# A nanobody on the helices of FlgB

The surface this binder covers is a mostly helical face of FlgB, a rod protein of the flagellar basal body, here from Verrucomicrobiota. It mixes hydrophobic side chains with polar and charged ones, and the binder, a 118-residue nanobody, meets it with both CDR loops and framework. Every structure here is computed, and every statement about binding is inferred from those models, with nothing measured.

Target sequence: MELVASLFASDNYTAVKKMMDVSAMRHAAIASNLANVSTPGYKRVDLSKSFEDELKAQIQSRDADAVSAAVPRTEMDSLTPATRADGNNVQIDKELLALSTNTMNFDALTNFASGSLKQLKMAITGRPQ

Starting nanobody: QVQLQESGGGLVQAGGSLRLSCAASGTTSDISIMGWYRQAPGKEREFVATITSDGNTNYADSVKGRFTISRDNAKNTVYLQMNSLKPEDTAVYYCAVVKLSGFPRMYWGQGTQVTVSS

Predicted structure:
């Protein structure tokens, strides 16, 4: 535990890992939405607003344990108006853009997480990795 | 909300050098990580380099030893010094930042073209 508690990099690393968890949840949500683009009455799912508010508050209070423990969740998007007479509100062009953006974000986050891990290994071992 | 503006791209002969800059504007407090990614025609965007606010760097193997990332925290600007350029470095170079205040978010620039002629 002293490793995680000792550094600015630890706080950044915790937040980045959580951003990766969020990105994985968004991927699952986008995949579900795309799979249901023609499903009558389907309502798209998205990251839960209450989860977003909870995570934001935990980061503002610098509660690293709460951030680490937070589990992303999704909810039905009640705000996007239906685009089809059957009530389906999936907008395929927006979902595809979100998929591309989310993929790029996840890849970038993995590169940061890798760099932070190298920094942590150097702090523990006193040697370059 | 953060706006990123890349600059410094252009045409250069193989073996030459370019220096890219990316200035962040808007609500720029708590920018934790800045980095560079690139996308060649017909390829996926790939990692080039990242730098943390305390100066820790990470590089893709393909650019290690030739490229140097640096940042000026006071100006919220990240730089990429690219030396010994090769035609394989031809790509659109994108700036990216991670902001950790509020809900953590990632922002991308519009990109700057780098073309290395043989």

Residues are numbered sequentially along each chain, without an antibody numbering scheme. At the start, the binder's CDR1 reaches target N12 and F112, CDR2 lies by target Q119, and CDR3 stretches from target A15 and M19 to L55 and L109. Framework residues cover target M104, A108 and N111.

Each round makes one or two substitutions in the reference, meaning the best design so far, and is judged against it.

## CDR3 and CDR2

Round 1. Does L100->A, in CDR3, strengthen how the binder holds onto the target?

Result: No, predicted binding gets much weaker. Binder L100 rests against target N12 and A15, whereas the alanine variant has no reliable placement on the target. A lone methyl group probably cannot fill the space that leucine occupies.

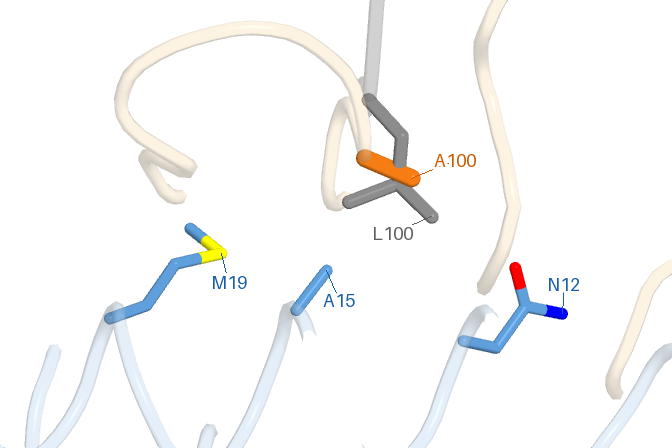
L100->A overlaid on the reference pose near target N12, A15 and M19, with the old side chain gray, the new one orange and target residues blue. Only one of the repeated predictions is pictured each time, with dashes for its possible hydrogen bonds; the text counts only contacts that most of the models share.

Round 2. What is the verdict on T52->K, in CDR2?

Result: Strongly detrimental, by prediction. Binder T52 has no lasting contact with the target, yet with lysine the complex cannot be modelled with confidence. Lost contacts do not explain this, though a long, charged side chain may be hard to accommodate here.

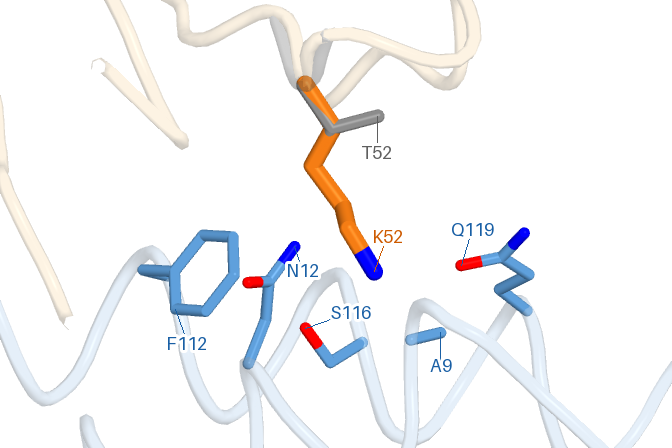
T52->K overlaid on the reference pose near target N12, F112, S116 and Q119.

Round 3. Does D54->G, also in CDR2, compromise binding?

Result: No, predicted binding is intact. Neither aspartate nor glycine keeps a contact with the target. Nearby, binder N56 loses its hydrogen bond to target Q119, which suggests that this bond contributes little. The starting design remains the reference.

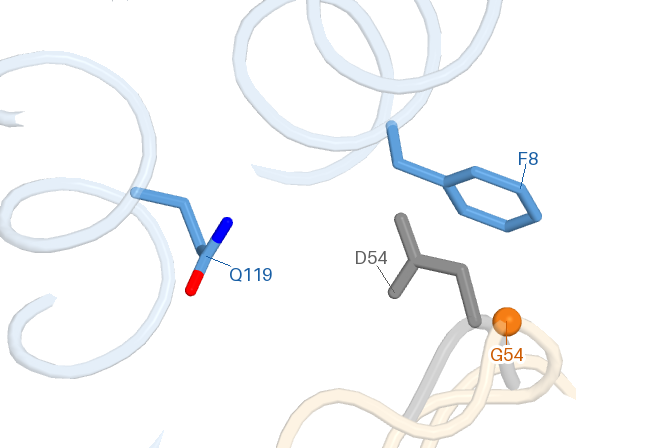
D54->G with target F8 and Q119.

## Across the CDR loops

Round 4. True or false: with I33->L in CDR1 and P104->S in CDR3, does the binder fall short of the reference?

Result: True, it is predicted to bind far less well. In the reference, binder I33 touches target F112, and binder P104 sits among target M19, L55 and I59. The variant finds no dependable pose. Serine gives up both proline's nonpolar ring and its backbone restraint, but this round cannot divide the blame between the substitutions.

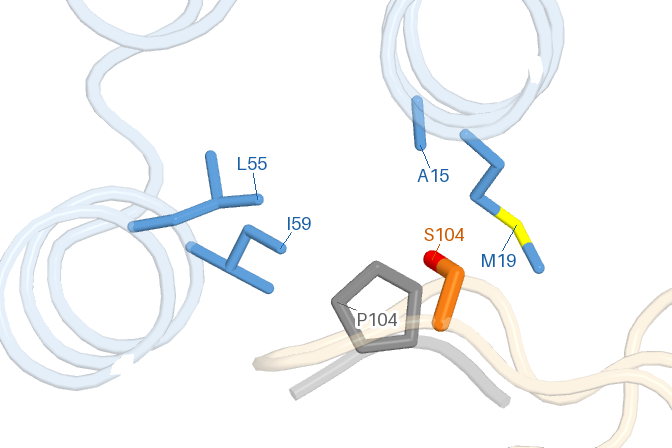
P104->S overlaid on the reference pose near target A15, M19, L55 and I59.

Round 5. If T52->S were adopted in CDR2, would it be worth keeping?

Result: Not especially; computed binding barely changes. Serine, like threonine, makes no persistent contact with the target. Together with the lysine result, this suggests that a small side chain suits the position and that threonine's methyl group is dispensable in this pose.

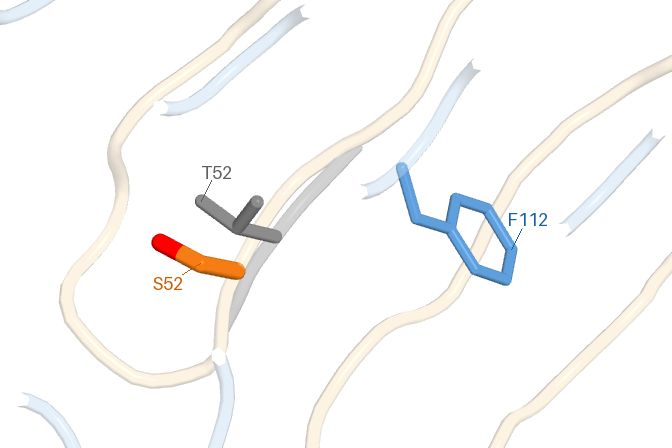
T52->S beside target F112.

Round 6. How should the S32->D variant, in CDR1, be ranked against the reference?

Result: Level with it in predicted binding. Binder S32 forms a hydrogen bond with target N12, while aspartate only grazes that residue. This polar contact seems to be one the interface can spare.

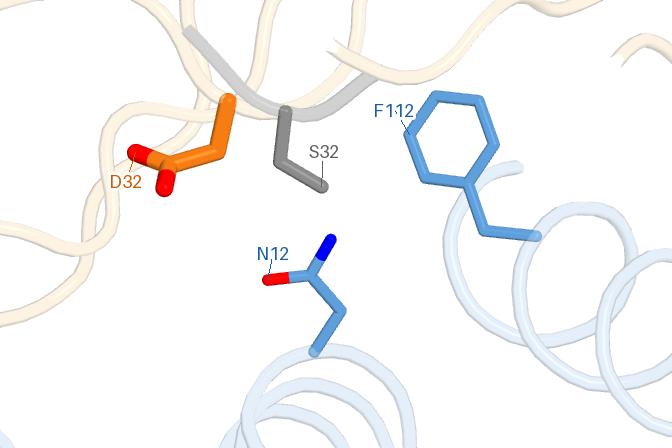
S32->D with target N12 and F112.

Round 7. Do I33->F in CDR1 and G102->N in CDR3 together strengthen the binder's hold?

Result: No, modelled binding gets weaker. Binder F33 keeps isoleucine's contact with target F112 and also reaches N12 and V16. Binder G102 only brushes target K56 and I59, whereas asparagine presses against K56. The added contacts do not account for the decline, and this round alone cannot assign it to either substitution.

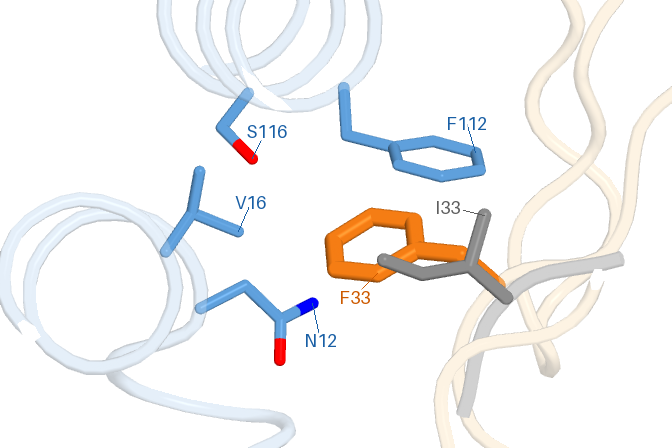
I33->F with target N12, V16, F112 and S116.

Round 8. What is the verdict on L100->W, in CDR3?

Result: Strongly detrimental in the prediction. Leucine's fit against target N12 and A15 gives way to a complex with no trustworthy pose. Since alanine also fares badly, the site appears to prefer an intermediate size, with tryptophan's double ring too bulky.

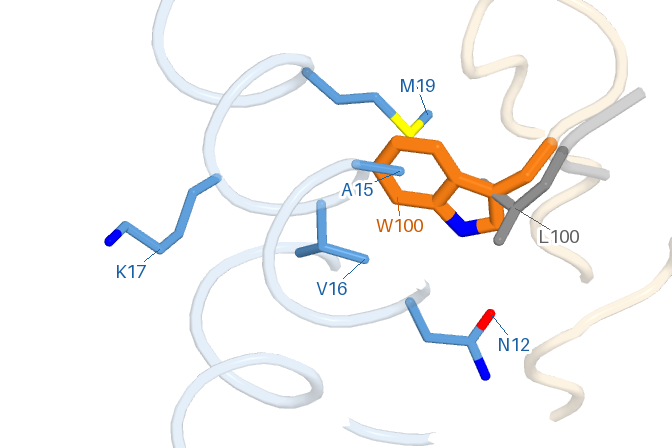
L100->W overlaid on the reference pose near target N12, A15, V16 and M19.

Round 9. Does P104->Q, in CDR3, compromise binding?

Result: Yes, predicted binding is severely compromised. Proline nestles against target M19, L55 and I59, while the glutamine variant cannot be placed with any certainty. A polar amide is a poor match for that hydrophobic patch, and the loop may also depend on proline's rigidity.

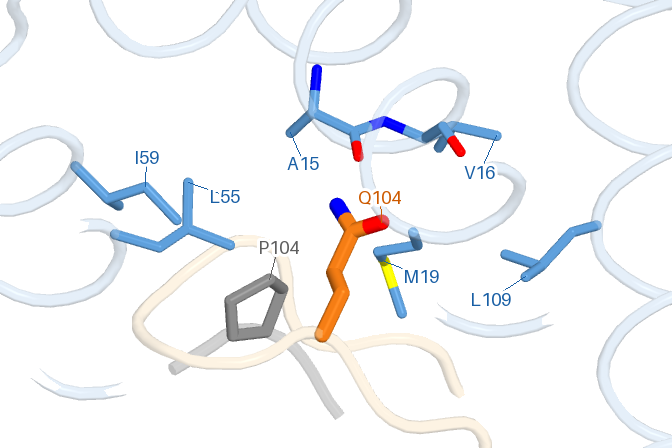
P104->Q overlaid on the reference pose near target M19, L55, I59 and L109.

## Around target F112 and L55

Round 10. True or false: with I33->F alone, in CDR1, does the binder hold the target less well than the reference does?

Result: False; it is predicted to bind better. Where isoleucine touches only target F112, phenylalanine also meets N12, V16 and S116, so its broad ring plausibly fills the space between the helices more fully. The gain comes even though binder N56 loses its hydrogen bond to target Q119 and binder R105 now lies near the likewise positive target R26.

This variant becomes the reference. It also points to G102->N as the liability in round 7, perhaps because the loop needs glycine's flexibility or small size.

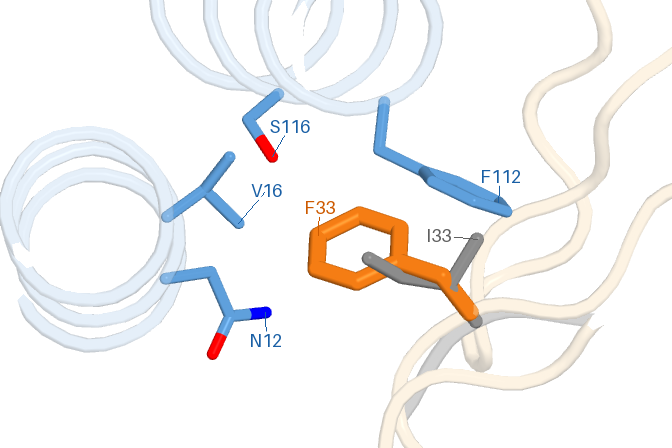
I33->F as a single substitution, with target N12, V16, F112 and S116.

Round 11. If D54->N were adopted in CDR2, would it be worth keeping?

Result: Not especially; expected binding hardly moves. In the current reference, binder D54 forms a hydrogen bond with target Q119, and asparagine bonds to target S10 instead. With glycine also tolerated earlier, neither the charge nor a particular partner seems important here.

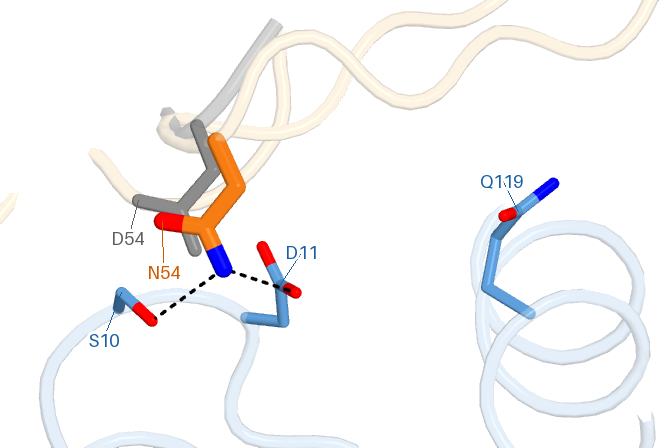
D54->N with target S10, D11 and Q119.

Round 12. Where should the F103->L variant, in CDR3, be ranked?

Result: Below the reference in predicted binding. Binder F103 lies against target L47, E52 and L55. Leucine keeps E52 and picks up K56 but misses both target leucines, and binder P104 loses touch with L55 as well. The smaller side chain apparently leaves this hydrophobic patch less well covered.

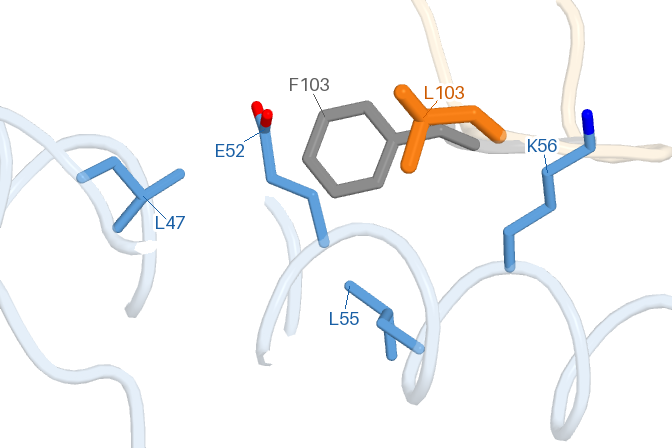
F103->L with target L47, E52, L55 and K56.

Round 13. Does T50->I, in CDR2, strengthen how the binder holds onto the target?

Result: No, computed binding gets much weaker. Threonine and isoleucine both touch target F112, and binder F103 even gains a contact with target V22. The contacts leave this loss unexplained.

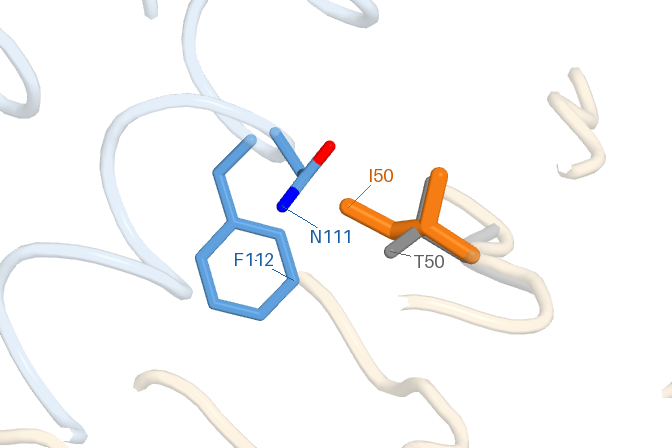
T50->I with target N111 and F112.

## Target M19 and the surrounding helices

Round 14. What is the verdict on V98->F with R105->A, both in CDR3?

Result: Highly beneficial, by prediction. Binder V98 touches target M19 and F112, whereas phenylalanine spreads across A15, V16, M19 and L109, a nonpolar surface well suited to an aromatic ring. Binder R105 has a salt bridge with target E52 but also sits close to target R26. Alanine makes no stable contact, giving up both the attraction and the likely repulsion.

The pose shifts as well. Binder T52 replaces T50 against target F112, and binder F103 reaches target M19. Binder F33 leaves target N12, and binder Y37 loses its hydrogen bond to the backbone of target A108. Fuller packing and relief of repulsion could both help, but neither substitution is tested alone. Both carry forward in the new reference.

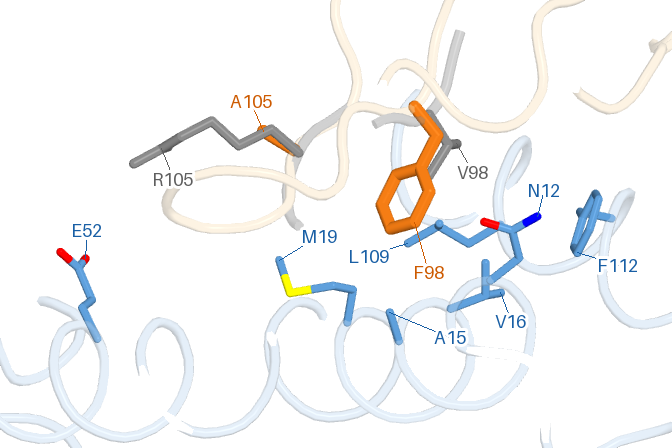
V98->F and R105->A with target A15, V16, M19, E52, L109 and F112.

Round 15. Do L100->F and F103->W, both in CDR3, compromise binding?

Result: Yes, modelled binding is compromised. Binder L100 now touches target D11, and phenylalanine meets N12 instead. Tryptophan at binder position 103 keeps target M19, L47, E52 and L55 and adds K56. The contacts show no obvious defect. Extra bulk may strain the loop, although either substitution could be responsible.

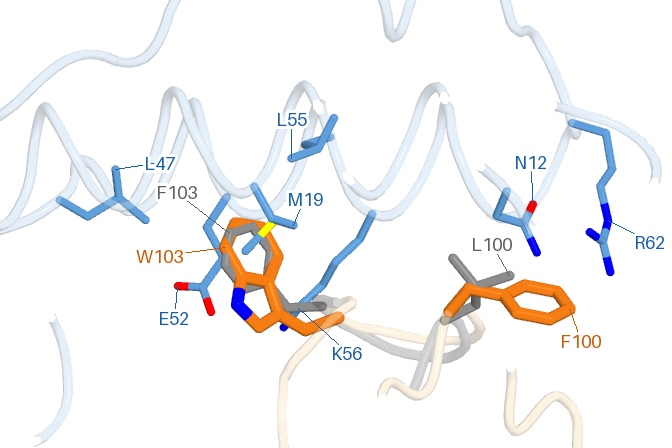
L100->F and F103->W with target N12, M19, L47, E52, L55 and K56.

Round 16. True or false: with P104->L, in CDR3, does the binder fall short of the reference?

Result: True, it is predicted to bind far less well. Proline sits against target M19 and I59, and the leucine variant yields no convincing pose. Leucine is hydrophobic too, so polarity alone cannot explain the losses at this position. Proline's compact shape or its restraint of the backbone is the likelier requirement.

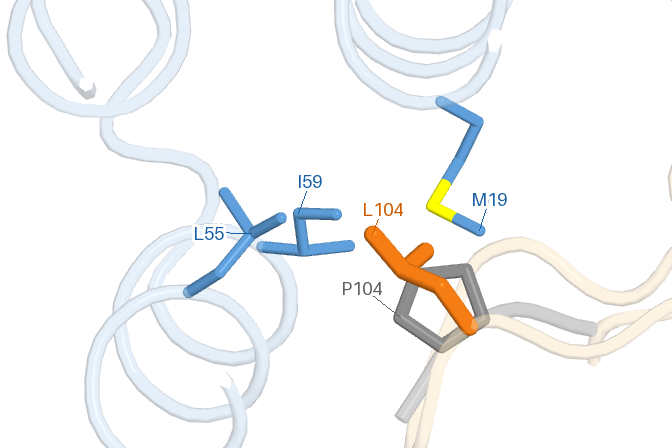
P104->L overlaid on the reference pose near target M19, L55 and I59.

Round 17. If F33->I in CDR1 and N56->D in CDR2 were adopted, would they be worth keeping?

Result: No, predicted binding declines sharply. Isoleucine, like phenylalanine, touches target F112, while binder N56's faint contact with target Q119 disappears with aspartate. Target F112 gains binder T50 and F98 as partners and loses T52, and binder N58 forms a hydrogen bond with target K118. Undoing the substitution from round 10 is a plausible cause, but the new negative charge may also contribute.

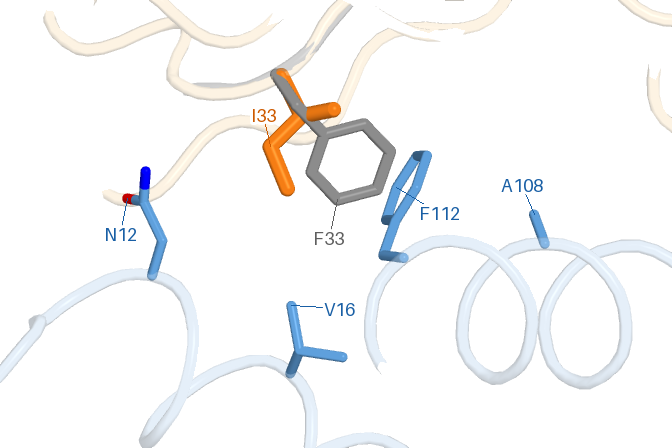
F33->I with target N12, V16, A108 and F112.

## The whole interface

The best design is the reference from round 14, carrying I33->F, V98->F and R105->A. Its interface is modelled with confidence, and it is predicted to bind far better than the starting nanobody.

Final nanobody: QVQLQESGGGLVQAGGSLRLSCAASGTTSDISFMGWYRQAPGKEREFVATITSDGNTNYADSVKGRFTISRDNAKNTVYLQMNSLKPEDTAVYYCAVFKLSGFPAMYWGQGTQVTVSS

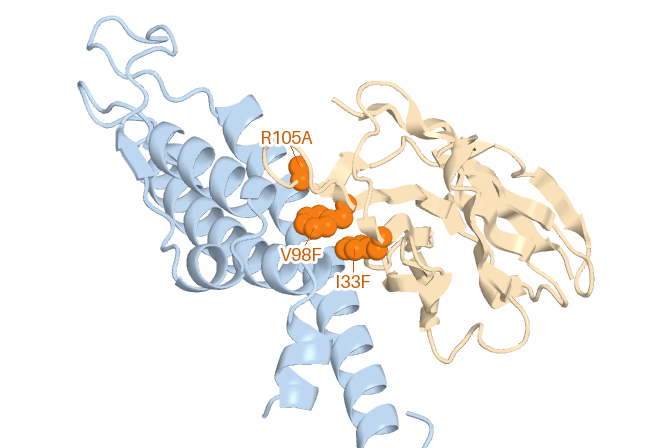
The final complex, with the target pale blue, the binder pale orange and the side chains that differ from the start as orange spheres.

The predictions favor well-fitted hydrophobic side chains on this face of FlgB. They prefer phenylalanine at binder position 33, against target F112, and at 103, against target M19, L47, E52 and L55. Phenylalanine at 98, covering target A15, V16, M19 and L109, is favored together with alanine at 105. Binder M106 and the framework residues Y37, R45, F47 and W108 cover the target helix from M104 to N111, though no round tests their importance.

Elsewhere, the models favor keeping the binder's medium-sized leucine at 100, proline at 104, threonine at 50, a small residue at 52 and probably glycine at 102. Binder positions 32 and 54 tolerate the substitutions tried, and their hydrogen bonds appear to matter little. The changes to avoid are replacing P104, making position 100 much smaller or larger, shrinking F103 to leucine, and placing lysine at 52 or isoleucine at 50.